Biochemist: The target is a putative Se/S carrier protein-like domain-containing protein from Carboxydocella: MIRELIKLKNFCCLVFSSAQQALAAEHIVDTRALPALIIPTPRIITASCGLSLKCRLEDEATVTAVLRAEGIEPEACYICTEGQLPVLKWKGT

The starting binder is this nanobody: EVQLVESGGGLVQTGDSLRLSCAASGSISSILLMAWFRQAPGKQRELVARVYDDGGIFYADFAKVRFTISRDTAKQTVYLQMSSLRPEDTAVYYCAVVDGGELYWGQGTQVTVSS

Here is the predicted structure of the unmutated complex.
């Protein structure tokens, strides 16, 4: 599963307000076995933190719901498609 | 669609206990976790405690000693037992549930702790 995420070319990228928030999110991913992977934030994306979560398009809603229920609000979510600029899906509140 | 109804809030004195309840109803598929948040006037909403369907529990630092979260799976209800209440616990307490990949919120129940 995680190795398939590494290869994934079309994905959602959850960006965070700080490294502290991103690392807390990674901990939740690990302890709850969420279908997400910590990555360096793609350089084309302007974000407050250089760490992001990568997940499948179909998994993003669940990953986000769990993070929010753990008290973590991602800064934004982008859709990253091979050969295209990232598209903003939503911004955190 | 899931509906959440909180109850058990009220006005109490410092040192008192309260038990909050939150019942989930509606089109429930599979509740992954249930949580309590609170929001004091002029402050951001903060996690108090949450519990997963496998029994995994987390408490915020301020809640670890004085509060207990529990869940009745048959009733689809989550509880927050609050003891040794202090004025700084005054807030609207919100229930949250993750079901079917969606996050749902209750309306909130007011807890006011007088000195």
């Amino acid at each position: 599963m995680i190795r398939e995420l590494i290869k994934l070319k079309n994905f959602c990228c959850l960006v965070f307000s700080s490294a502290q928030q991103a690392l807390a999110a990674e901990h939740i991913v690990d302890t709850r076995a969420l279908p997400a992977l910590i990555i360096p934030t793609p350089r084309i994306i302007t974000a407050s933190c250089g760490l992001s979560l990568k997940c499948r398009l179909e998994d993003e809603a669940t990953v986000t719901a769990v993070l929010r229920a753990e008290g973590i609000e991602p800064e934004a979510c982008y859709i990253c498609t091979e050969g295209q600029l990232p598209v903003l899906k939503w911004k955190g509140t | 669609e899931v509906q959440l109804v909180e109850s058990g809030g009220g006005l109490v004195q410092t040192g008192d206990s309260l038990r909050l309840s939150c019942a989930a109803s509606g089109s429930i598929s599979s509740i992954l976790l249930m949580a309590w948040f609170r929001q004091a006037p002029g402050k951001q909403r903060e996690l108090v405690a949450r519990v997963y369907d496998d029994g995994g529990i987390f408490y915020a630092d301020f809640a670890k000693v004085r509060f207990t979260i529990s869940r009745d799976t048959a009733k689809q209800t989550v509880y927050l037992q609050m003891s040794s209440l202090r004025p700084e616990d005054t807030a609207v307490y919100y229930c949250a549930v993750v079901d079917g990949g969606e996050l749902y919120w209750g309306q909130g129940t007011q807890v006011t702790v007088s000195s």

How does it sit?

Structural biologist: Against a mostly helical patch. Numbering each chain sequentially, the binder's CDR2 makes the polar contacts: R50 forms a salt bridge with target E70, Y52 hydrogen-bonds to that glutamate, and D54 pairs with target R32. CDR1's L33 and framework residues F37 and L47 cover target A69 to G71, while CDR3's V98 and L103 together meet target A65, V66 and R68. These structures and all the binding effects, however plausible, are computed rather than measured.

Biochemist: With that as the template, what does the replacement L32->I in CDR1 do?

Structural biologist: It is predicted to weaken binding. Leucine grazes target V66, whereas isoleucine grazes target T62, and binder Y52 gains contact with V66. These small shifts don't clearly explain the loss.

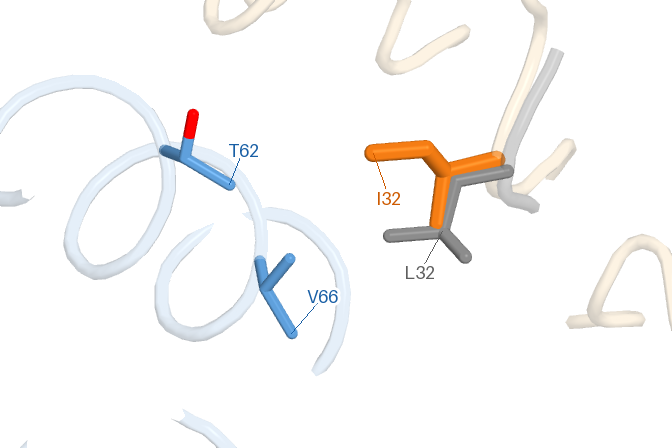
L32->I near target T62 and V66, with the old side chain gray, the new one orange and target residues blue. Throughout, dashed lines are the polar contacts of just the one model drawn; a bond that most other predictions lack is treated as absent in the text.

Biochemist: And L32->T?

Structural biologist: That candidate is a far poorer predicted binder. Leucine's light touch on target V66 gives way to a complex that can't be placed reliably. Isoleucine and threonine both branch next to the backbone, which may not suit this loop.

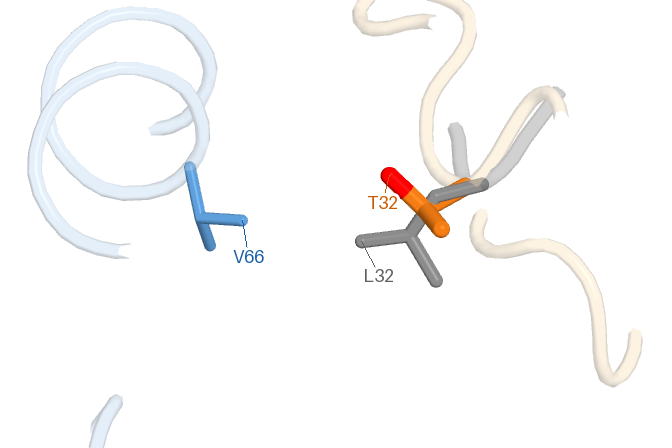
L32->T laid onto the template's pose, beside target V66.

Biochemist: What about L103->I in CDR3?

Structural biologist: It is computed to be strongly unfavorable. Leucine rests against target A65 and R68, but with isoleucine no dependable binding arrangement emerges. The two are isomers, so shape probably matters here beyond hydrophobicity.

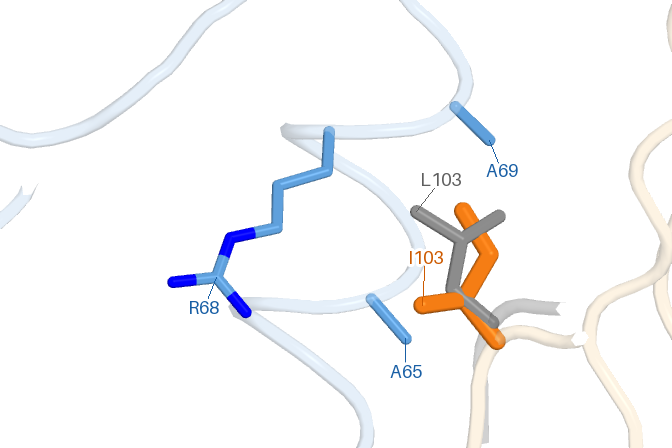
L103->I with target A65, R68 and A69.

Biochemist: How does Y52->Q in CDR2 fare?

Structural biologist: The candidate is predicted to bind much more weakly. Tyrosine lies against target R32 and E70 and hydrogen-bonds to the latter; with glutamine, the binder's position is uncertain. An amide can hydrogen-bond too, but presumably can't replace the ring's reach and broad surface.

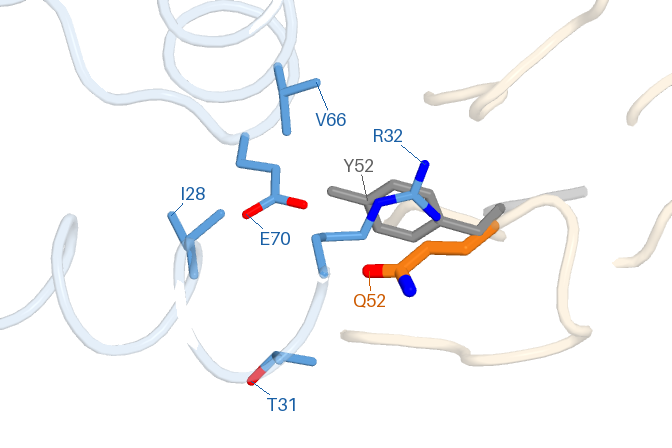
Y52->Q with target I28, T31, R32, V66 and E70.

Biochemist: And Y52->E?

Structural biologist: It is predicted to weaken binding sharply. No clear pose remains to preserve tyrosine's contacts. Glutamate might repel target E70, but neutral glutamine also fares badly, so the missing ring is the likelier shared cause.

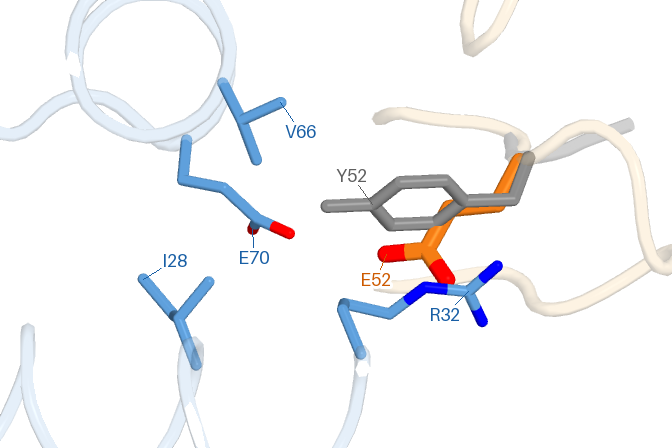
Y52->E overlaid on the template's pose, with target I28, R32, V66 and E70.

Biochemist: What happens with L33->I in CDR1?

Structural biologist: This candidate is a better predicted binder and becomes the template. Leucine contacts target A69; isoleucine keeps that contact and adds target V66, while binder L47 picks up target G71. The repositioned methyl group seems to fit this nonpolar face of the helix more fully.

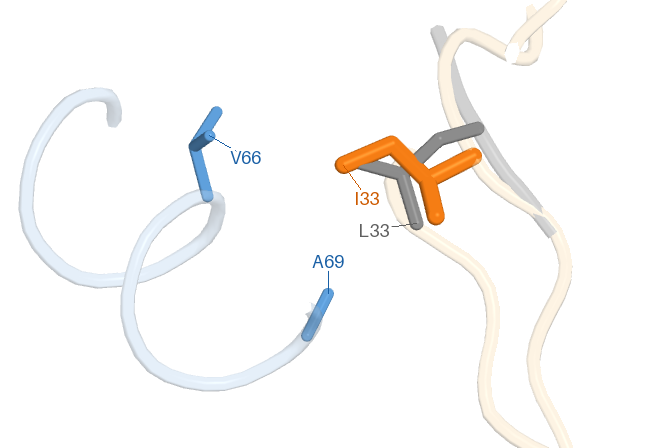
L33->I with target V66 and A69.

Biochemist: On that template, what does L103->V do?

Structural biologist: It is computed to be highly unfavorable. Leucine reaches target A65 and R68, while valine leaves the docking unresolved. Being a carbon shorter and branched like isoleucine, it may fit that spot poorly.

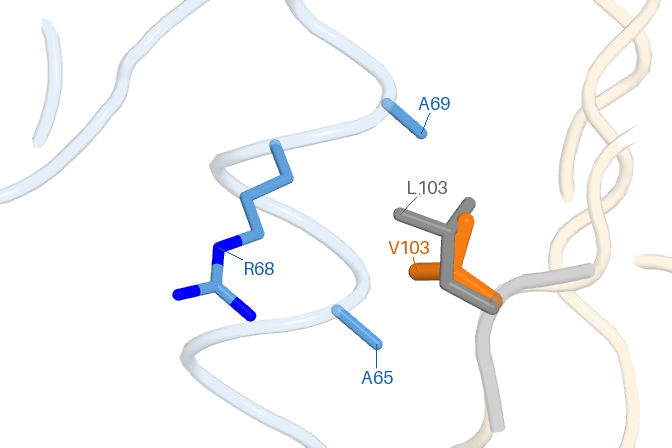
L103->V with target A65, R68 and A69.

Biochemist: And L103->P?

Structural biologist: That gives a much poorer predicted binder, with no trustworthy placement. Proline probably lacks leucine's reach toward target A65 and R68, and its ring could also distort the CDR3 backbone.

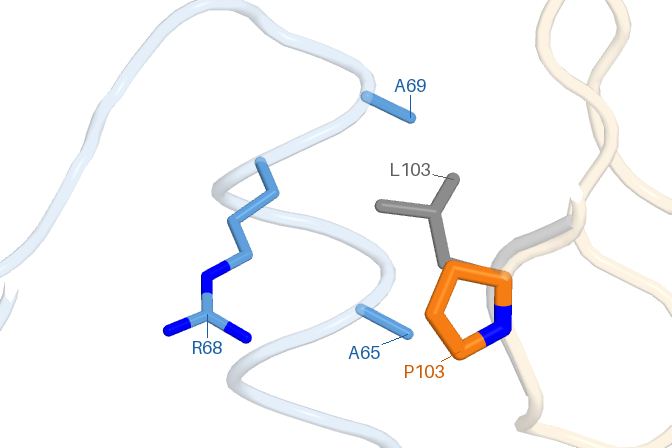
L103->P laid onto the template's pose, with target A65, R68 and A69.

Biochemist: What about R50->K in CDR2?

Structural biologist: It is predicted to weaken binding greatly. Arginine both presses against target E70 and forms a salt bridge with it, whereas the lysine complex is ill defined. Both are positive, so arginine's length and flat, hydrogen-bonding guanidinium group probably count.

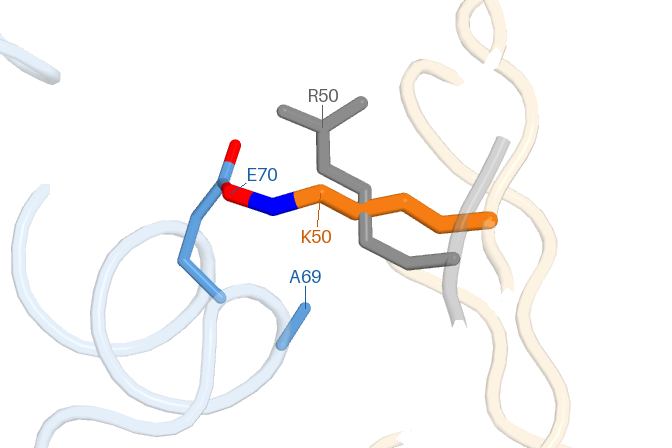
R50->K with target A69 and E70.

Biochemist: How about G101->A in CDR3?

Structural biologist: The candidate is predicted to bind far more weakly. Glycine just brushes target A61, T62 and A65, and alanine yields no convincing pose. There may be no room for a methyl group, or the loop may need glycine's backbone freedom.

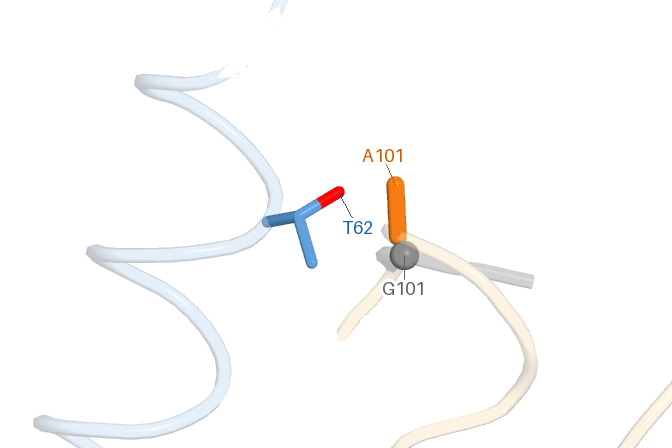
G101->A overlaid on the template's pose, near target T62.

Biochemist: What does L103->I do now that the binder carries I33?

Structural biologist: Again it is computed to be strongly unfavorable. Leucine's packing against target A65 and R68 gives way to an uncertain complex, so the preference holds on both templates.

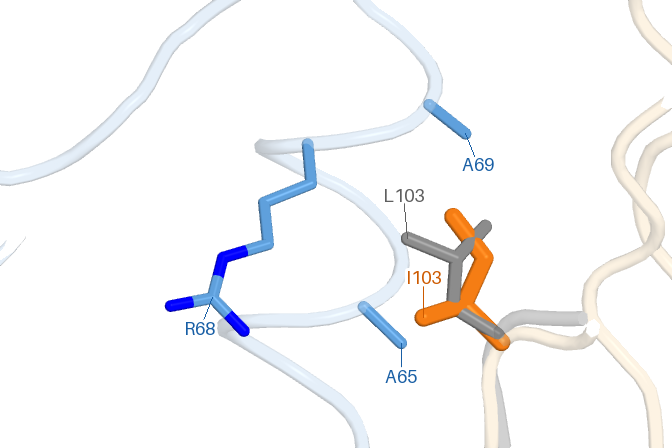
L103->I beside target A65, R68 and A69.

Biochemist: And G101->L?

Structural biologist: This is a far poorer predicted binder. Glycine skims target A61, T62 and A65, but with leucine the binder has no reliable position. As with alanine, crowding or backbone strain could be responsible.

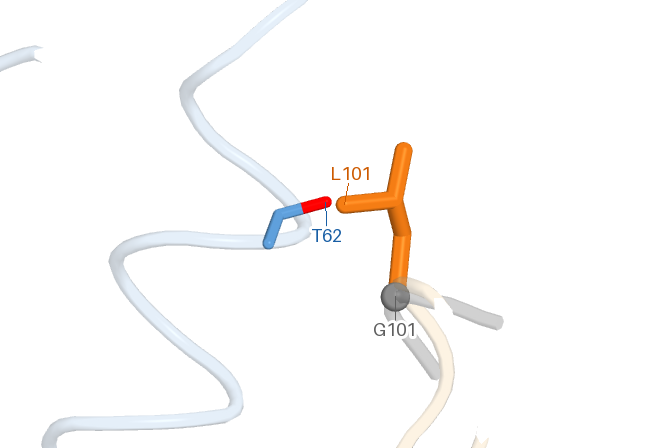
G101->L laid onto the template's pose, near target T62.

Biochemist: How does Y52->Q fare on this template?

Structural biologist: It is still predicted to weaken binding severely. Without tyrosine against target R32 and E70, the pose is again in doubt. The added packing from binder I33 apparently can't compensate.

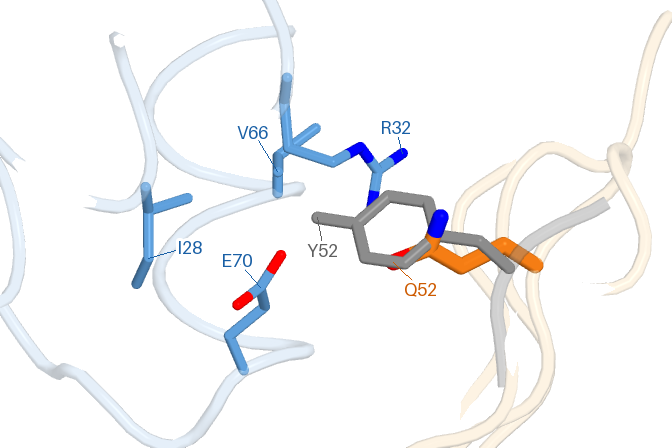
Y52->Q with target I28, R32, V66 and E70.

Biochemist: What about G100->A in CDR3?

Structural biologist: The replacement is computed to be very unfavorable. Neither residue touches the target consistently, so contacts don't explain it. Glycine may permit a turn that positions the rest of the loop.

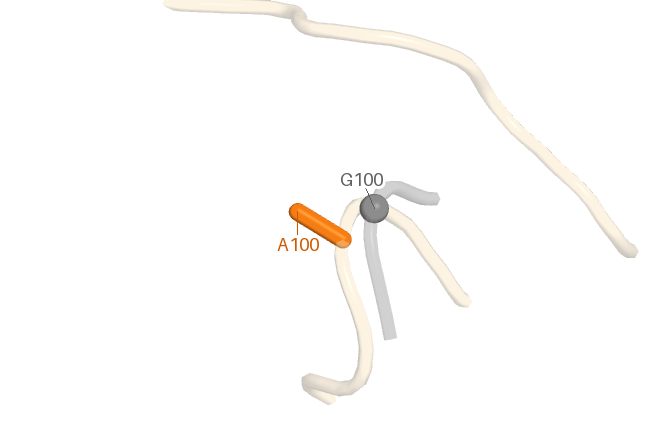
G100->A, with no target residue close enough to be drawn.

Biochemist: What does L103->G do?

Structural biologist: It makes a much poorer predicted binder. Glycine has no side chain to take over leucine's contacts with target A65 and R68, and no well-defined complex emerges. Together with isoleucine, valine and proline, it suggests that this spot needs both leucine's size and its shape.

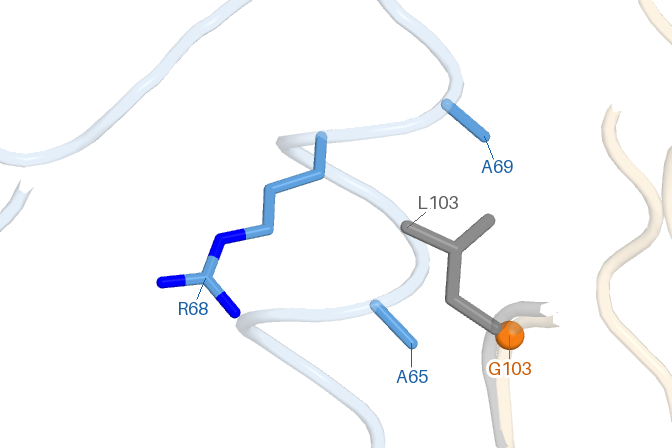
L103->G laid onto the template's pose, with target A65, R68 and A69.

Biochemist: And G56->D in CDR2?

Structural biologist: The candidate is predicted to bind more tightly and becomes the template. Glycine has no lasting target contact, whereas aspartate forms a salt bridge with target R32. That arginine already pairs with binder D54, but its guanidinium can engage more than one carboxylate, which plausibly explains the gain.

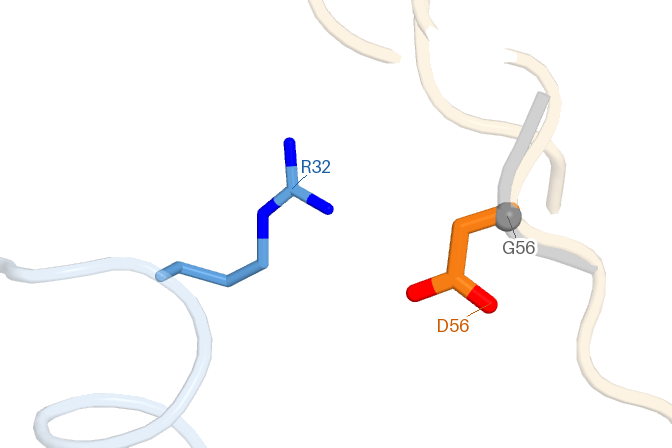
G56->D with target R32.

Biochemist: With I33 and D56 in place, what about V98->I in CDR3?

Structural biologist: It is predicted to weaken binding markedly. Valine sits against target A65, whereas with isoleucine the binder can't be placed with any certainty. Isoleucine keeps valine's branching and adds just one carbon, so the space against the helix may already be full.

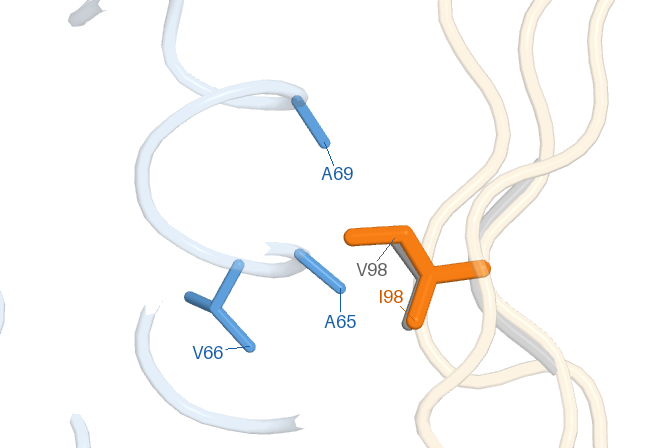
V98->I overlaid on the template's pose, with target A65, V66 and A69.

Biochemist: Which design comes out best overall?

Structural biologist: The one carrying L33->I + G56->D. It is a far better predicted binder than the starting design, and its interface is modelled with confidence. Its sequence is: EVQLVESGGGLVQTGDSLRLSCAASGSISSILIMAWFRQAPGKQRELVARVYDDGDIFYADFAKVRFTISRDTAKQTVYLQMSSLRPEDTAVYYCAVVDGGELYWGQGTQVTVSS

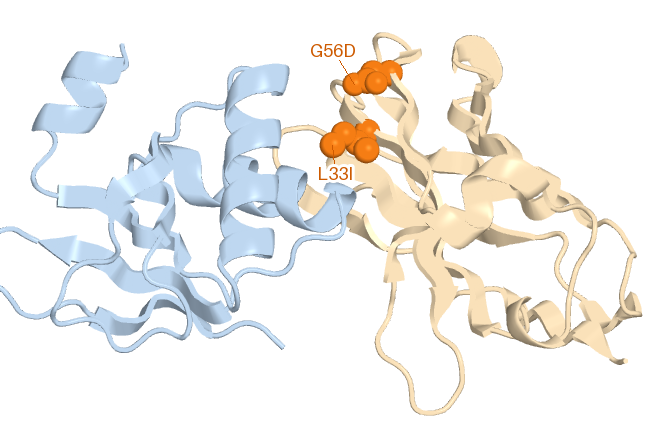
The whole final complex, with the target pale blue, the binder pale orange and the side chains from L33->I + G56->D as orange spheres.

Biochemist: So what does this target want from a binder?

Structural biologist: The predictions favor closely fitted nonpolar side chains along the target stretch from A65 to G71, with complementary charges beside them. On the binder, that means isoleucine at 33 against target V66 and A69, valine at 98 against target A65, and leucine at 103 against target A65 and R68. Framework F37 and L47 complete that surface, though no candidate tests them.

In CDR2, they favor arginine at 50 to pair with target E70, and tyrosine at 52 to lie against target R32 and E70 while hydrogen-bonding to the glutamate. Aspartate at 56 joins binder D54 in pairing with target R32.

They argue against giving binder G100 or G101 a side chain, trading the ring of Y52 for a flexible polar group, or putting isoleucine or threonine at 32. Even conservative replacements such as R50->K, V98->I and L103->I are computed to be strongly unfavorable, so matching charge or hydrophobicity seems insufficient here unless the shape fits too.